A helical surface that mixes hydrocarbon with charge poses a double problem: a binder must cover the nonpolar side chains while leaving the charged ones either paired or in water. The site considered here, on a DUF6900 domain-containing protein from Paraburkholderia, was of this kind, with leucines and alanines lying among arginines and acidic residues.

Target sequence: MNDERVELLLAIARRTLDIDTFESTGELDTDLHEVNIGDVVQALEAAYDAGLLVGYRIGRSECMESS

The starting binder was a 126-residue nanobody: QVQLVESGGGLVQAGGSLRLSCAASGNTGSVVEIGWYRQTPGSQRELVATIFTWNGFIAGNTNYVDSVKGRFTISGDNAKNTVYLQMSSLKPEDTAVYYCNLDLVSRTSKDFESYWGQGTQVTVSS

Predicted complex (target, then binder):
Amino acid sequence: MNDERVELLLAIARRTLDIDTFESTGELDTDLHEVNIGDVVQALEAAYDAGLLVGYRIGRSECMESS
Amino acid sequence: QVQLVESGGGLVQAGGSLRLSCAASGNTGSVVEIGWYRQTPGSQRELVATIFTWNGFIAGNTNYVDSVKGRFTISGDNAKNTVYLQMSSLKPEDTAVYYCNLDLVSRTSKDFESYWGQGTQVTVSS
């Protein structure tokens, strides 16, 4: 999977949800996290905006040939 | 709305080091992608390095062009709202005007906004 995308998503999860890994161990004590709904909204909005900005940067470079 | 002030450029001998600074004002409460670009006369601006920040916090996701990997490091200081480009092992081919760039999505206009500094000259003599 794309490491750059996963790194960004993990950075957001660490900051907003205190989640340090997306790897499932199969153990409930490790894999289940207690999270605040407001923090989930924050995380999802940050991920959405980050994705928009990546696309914007890429599209800006390609748009230099023609509009 | 957002203003970027670059500093730290100059003349340095090959093998030397410089640290560029980009201080941003007016950015709050959103995900921002900050980057360093460089340009030589007659060429397009080349991406050098990017870093995401979020609410003034460095998110830690960095990207580098291959020609600078291992020599340049992008970092930030959340307290000062400033991003740095540490350049080491400089080569004459690194000579360029270096620009700081900041991209965001405006919550009010819903448009993308891209801000650029005026640039700082880095000259690496052989």

Every structure and outcome below reflects a model's view of the interface, not a laboratory measurement. Residues are numbered sequentially along each chain, and all edits were made in the binder, mostly in its three binding loops, CDR1 to CDR3.

## Trial 1: Trp54→Lys

With Trp54→Lys in CDR2, interaction with the target was predicted to be strongly disfavoured relative to the starting design. The tryptophan had rested against target Arg15, Thr16 and Ala46, whereas the variant could not be placed reliably. Replacing a broad ring with a positive charge beside an arginine probably cost packing and added repulsion.

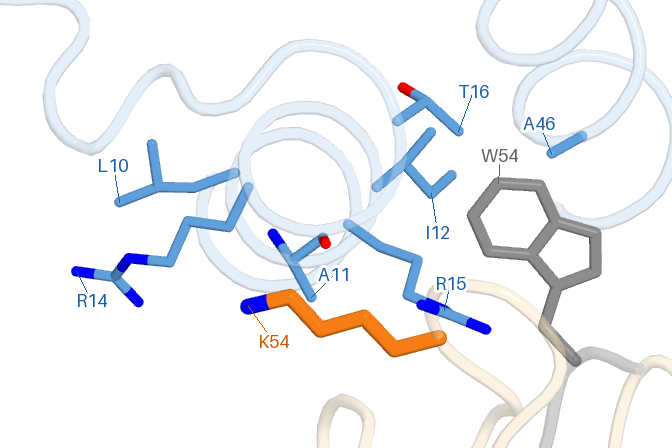
Trp54→Lys laid onto the earlier pose near target Arg15, Thr16 and Ala46, with the old side chain gray, the new one orange and target residues blue. In every panel, a dashed line is a polar contact in that particular model; a bond that most other predictions lack is treated as absent in the text.

## Trial 2: Phe52→Tyr

In the model, Phe52→Tyr in CDR2 appeared to leave the binder worse at binding. The phenylalanine had sat among target Leu8, Ala50, Leu53 and Val54. The variant had no dependable pose, but this nonpolar patch plausibly offered the added hydroxyl no partner.

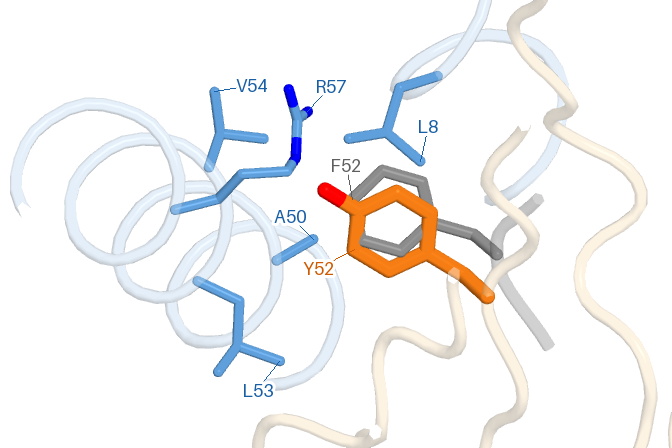
Phe52→Tyr with target Leu8, Ala50, Leu53 and Val54.

## Trial 3: Asp103→Ser and Phe112→Ser

The CDR3 pair Asp103→Ser and Phe112→Ser was set against the starting design, and its predicted binding was inferior. Asp103 had formed a salt bridge with target Arg60 and touched Tyr56, while Phe112 had covered target Leu52, Leu53 and Tyr56. Small, neutral serines probably replaced neither role, although the pose was uncertain and the two effects could not be separated.

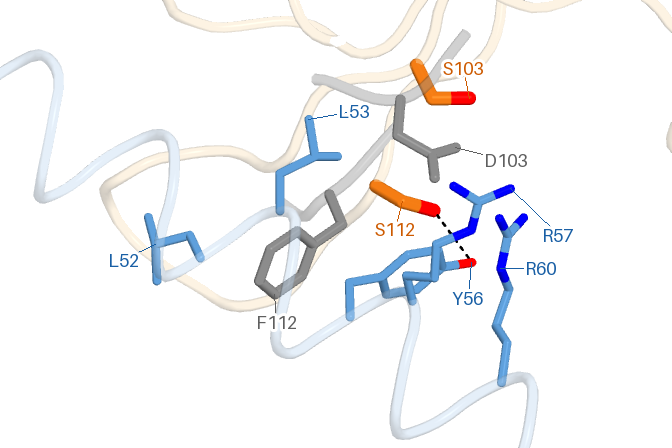
Asp103→Ser and Phe112→Ser with target Leu52, Leu53, Tyr56 and Arg60.

## Trial 4: Phe57→Leu and Ser114→Gly

Phe57→Leu in CDR2 and Ser114→Gly in CDR3 gave a binder predicted to be looser than the starting design. Phe57 had lain against target Arg15, and Ser114 had touched target Tyr56 and hydrogen-bonded to Arg60. No convincing arrangement emerged for the variant. Glycine lacks serine's hydroxyl and makes a backbone more flexible, but either edit could have been responsible.

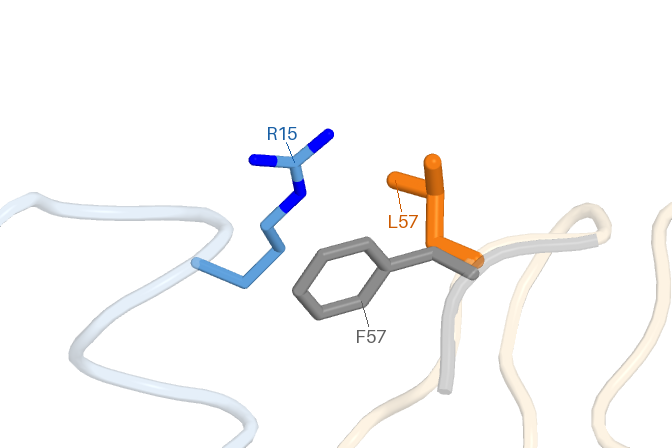
Phe57→Leu beside target Arg15.

## Trial 5: Asn101→Asp

With Asn101→Asp included in CDR3, the binder was expected to track the starting design closely. A hydrogen bond to target Arg60 became a salt bridge, while binder Gln44 lost contact with target Met64. Because that arginine already paired with binder Asp103, a second acid may have added little. The edit was not kept.

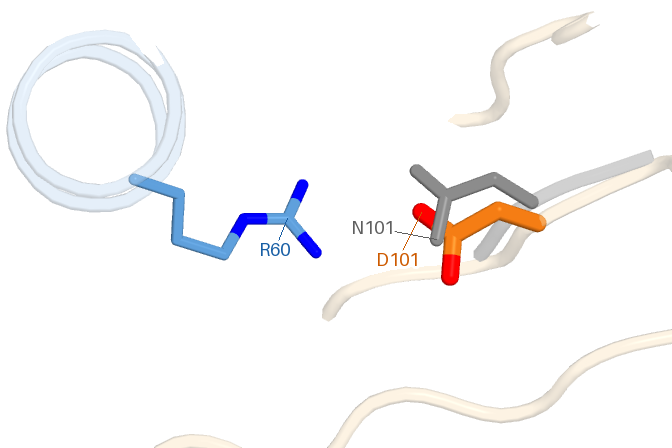
Asn101→Asp beside target Arg60.

## Trial 6: Glu33→Ala and Asn101→Asp

When Glu33→Ala in CDR1 accompanied Asn101→Asp, the computed interaction was disfavoured. Glu33 had packed against target Arg57 and formed a salt bridge with it, and the variant's placement was unresolved. Since Asn101→Asp alone had been neutral, losing the glutamate was the likelier cause.

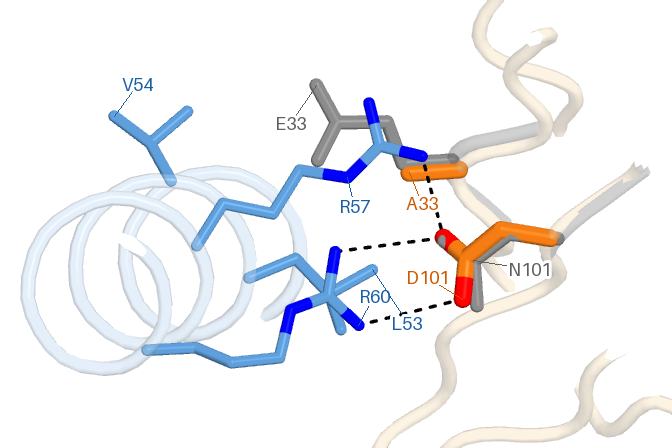
Glu33→Ala and Asn101→Asp with target Arg57 and Arg60.

## Trial 7: Glu113→Arg

In the model, Glu113→Arg in CDR3 appeared to weaken binding. Glu113 had made no consistent contact with the target, and the variant yielded no trustworthy pose, so the contacts did not explain the result.

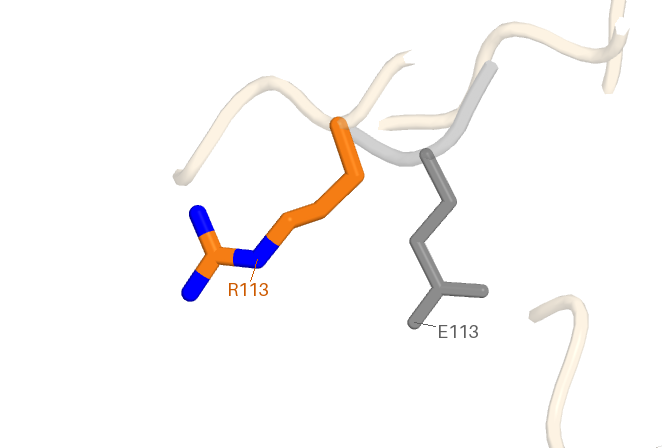
Glu113→Arg, with no target residue close enough to be drawn.

## Trial 8: Phe57→Ile

Phe57→Ile was compared with the starting design, and its predicted binding was indistinguishable. Isoleucine lay against target Arg15 as phenylalanine had, suggesting that this contact did not require an aromatic ring. The starting design was retained.

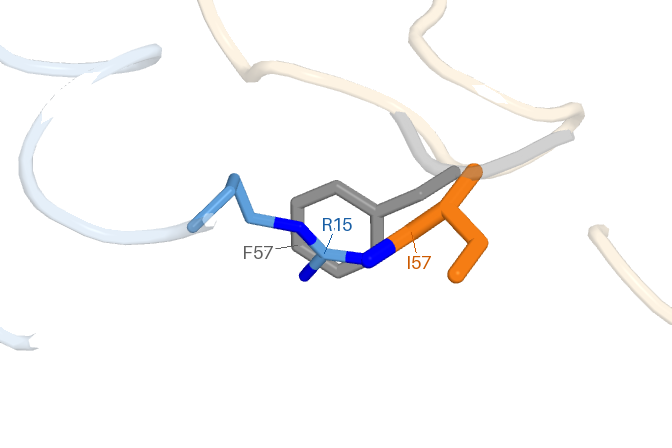
Phe57→Ile beside target Arg15.

## Trial 9: Phe112→Val

Phe112→Val gave a binder predicted to be tighter, and it became the best design so far. Valine kept the contacts with target Leu53 and Tyr56 but gave up Leu52. Elsewhere, binder Asn63 gained a hydrogen bond to target Glu4, and binder Val105 reached target Asp49. A smaller side chain that was still nonpolar may have let neighbouring parts of the interface settle closer.

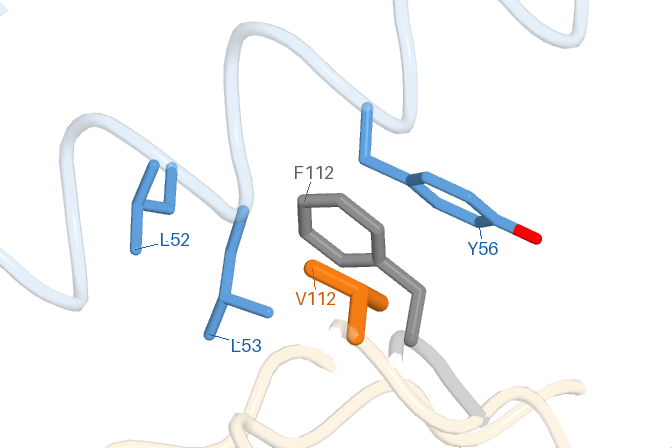
Phe112→Val with target Leu52, Leu53 and Tyr56.

## Trial 10: Glu33→Ile and Ser109→Arg

With Glu33→Ile and the CDR3 edit Ser109→Arg added, the binder was expected to underperform the Val112 design. Ile33 still touched target Leu53 and Arg57 and removed a like-charge approach to Glu4, but it lost the Arg57 salt bridge. Arg109, unlike the serine, engaged the target, touching Tyr48 and pairing with Asp49. Binder Phe52 and Trp116 lost contact with target Leu53 and Arg60, respectively. The new salt bridge apparently did not repay these losses.

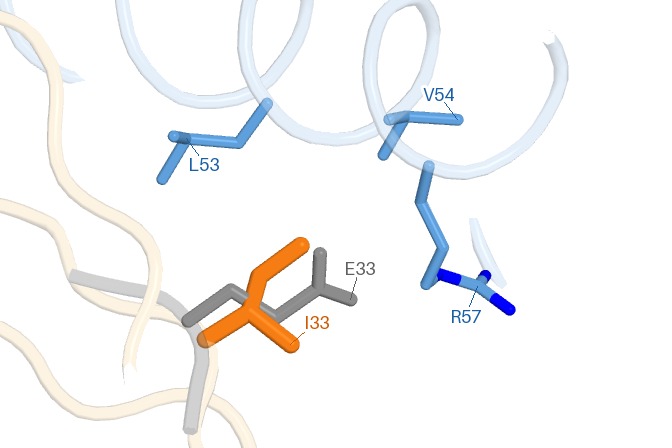
Glu33→Ile with target Leu53, Val54 and Arg57.

## Trial 11: Asn55→Tyr and Phe57→Lys

Under the CDR2 pair Asn55→Tyr and Phe57→Lys, the predicted interaction was essentially unaffected, and the pair was set aside. Tyr55 reached target Thr16, where asparagine had made no stable contact, but binder Trp54 exchanged Thr16 for target Ala11. Lys57 kept the packing against target Arg15 while bringing like charges together. Gains and costs may have cancelled.

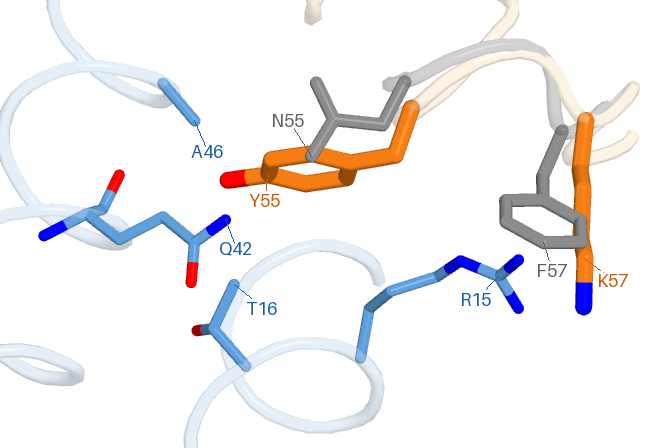
Asn55→Tyr and Phe57→Lys with target Arg15, Thr16, Gln42 and Ala46.

## Trial 12: Glu33→Ile

In the model, Glu33→Ile alone left the binder poorer at binding than the best design so far. Packing against target Leu53 and Arg57 survived, but the salt bridge disappeared, and binder Phe52 lost target Ala50 and Leu53. The glutamate's charge therefore seemed worth keeping despite its proximity to target Glu4.

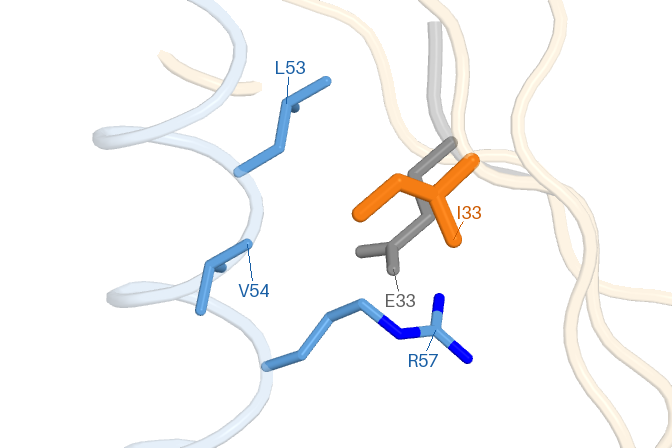
Glu33→Ile beside target Leu53, Val54 and Arg57.

## Trial 13: Phe52→Val and Asn55→Tyr

Phe52→Val with Asn55→Tyr was set against the best design so far, and its computed binding was inferior. Of the nonpolar target patch under phenylalanine, valine retained only Leu8, and Tyr55 found no lasting partner. Binder Asn63 also lost its hydrogen bond to target Glu4. Valine was probably too small to span the patch, though its effect was not isolated.

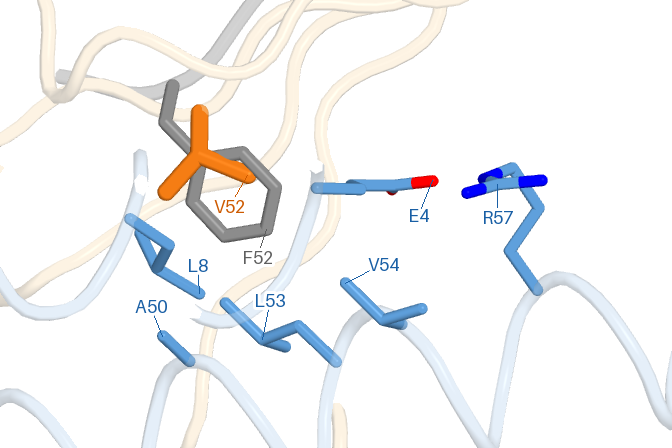
Phe52→Val with target Leu8, Ala50, Leu53 and Val54.

## Trial 14: Trp54→Ile and Phe57→Lys

Trp54→Ile with Phe57→Lys gave a binder predicted to be tighter than the best design so far, and both edits were carried forward. Whereas tryptophan had touched target Arg15, Thr16 and Ala46, isoleucine packed against Ala11, Ile12 and Arg15. Lys57 only grazed target Arg15, on which phenylalanine had rested. Among other shifts, binder Val112 gained target Leu52 and binder Phe52 lost target Ala50. A branched aliphatic side chain may have fitted this helix face better, but the gain could be assigned only to the pair.

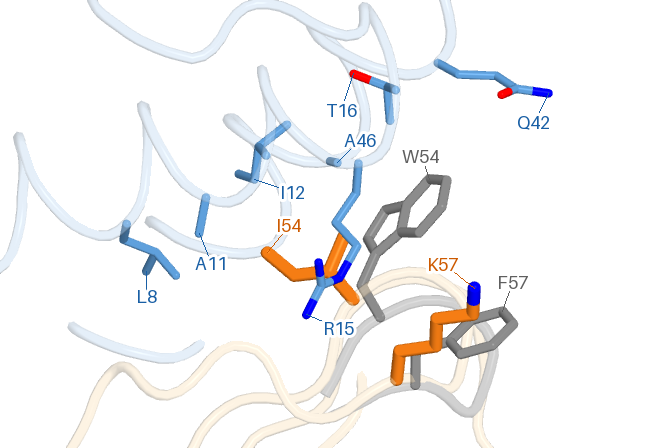
Trp54→Ile and Phe57→Lys with target Ala11, Ile12, Arg15, Thr16 and Ala46.

## Trial 15: Asn55→Tyr

With Asn55→Tyr added alone, the variant was expected to outbind the best design so far, and it took that place. Asparagine had only brushed target Arg15 and Thr16. Tyrosine packed against target Thr16, Gln42 and Ala46 and hydrogen-bonded to the Gln42 backbone, while the backbones of binder Ile54 and Lys57 gained hydrogen bonds to target Arg15. Both earlier Tyr55 variants had carried Trp54, so the smaller isoleucine may have freed room for the ring.

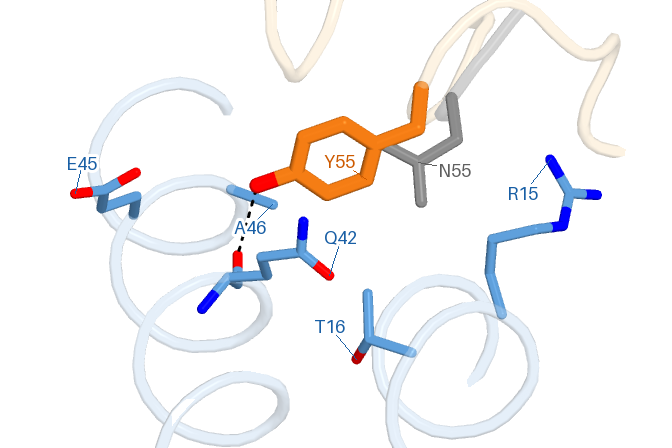
Asn55→Tyr with target Arg15, Thr16, Gln42 and Ala46.

## Trial 16: Ile54→Gln

With Ile54→Gln, interaction was predicted to be strongly disfavoured. Glutamine still touched target Ile12 and Arg15 but lost Ala11, and the backbone hydrogen bonds from binder positions 54 and 57 to target Arg15 disappeared. Binder Ser30 and Tyr55 also lost target Ala46. A polar amide on this nonpolar surface probably unsettled the surrounding loop.

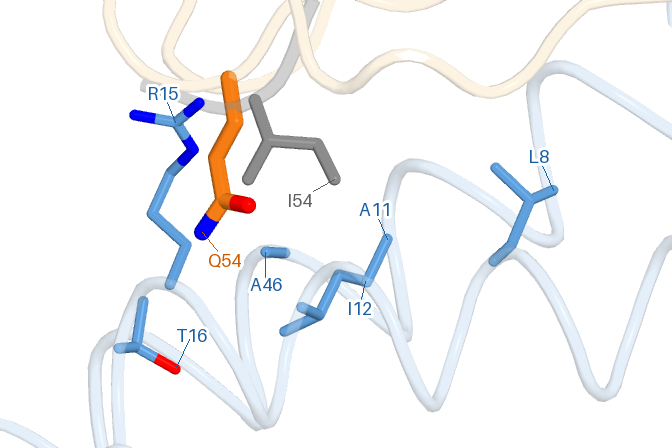
Ile54→Gln with target Ala11, Ile12, Arg15 and Ala46.

## The resulting design

The best design overall combined Trp54→Ile, Asn55→Tyr, Phe57→Lys and Phe112→Val. Its predicted binding was far better than that of the starting design, and its interface was modelled with moderate confidence.

Final sequence: QVQLVESGGGLVQAGGSLRLSCAASGNTGSVVEIGWYRQTPGSQRELVATIFTIYGKIAGNTNYVDSVKGRFTISGDNAKNTVYLQMSSLKPEDTAVYYCNLDLVSRTSKDVESYWGQGTQVTVSS

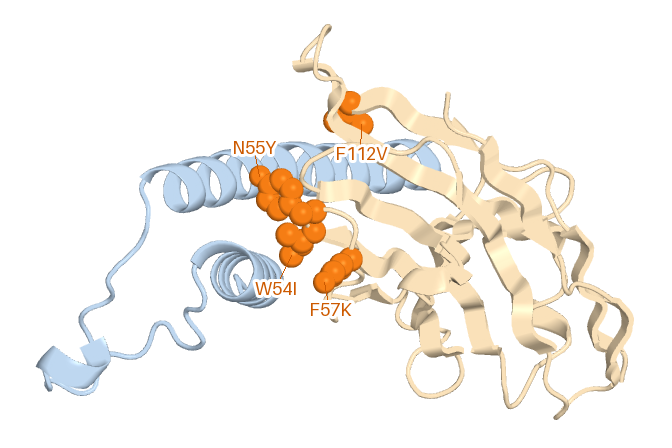
The final complex, with the target pale blue, the binder pale orange and the side chains that differ from the start as orange spheres.

The predictions favoured a binder that paired the target's Arg57 and Arg60 with acids. Binder Glu33 served the first, and Asp103 the second, supported by hydrogen bonds from Tyr37, Asn101 and Ser114. A further acid at binder position 101 brought no gain.

On the nonpolar surface, they favoured fit over bulk: phenylalanine at binder position 52 against target Leu8 and Val54, isoleucine at 54 against target Ala11 and Ile12, and valine at 112 against target Leu52, Leu53 and Tyr56. Binder Tyr55 helped once Ile54 and Lys57 were in place, and position 57 did not need a ring. The changes to avoid were lysine or glutamine at 54, a hydroxyl or probably a small side chain at 52, removal of the acid at 33, arginine at 113, and serines at both 103 and 112.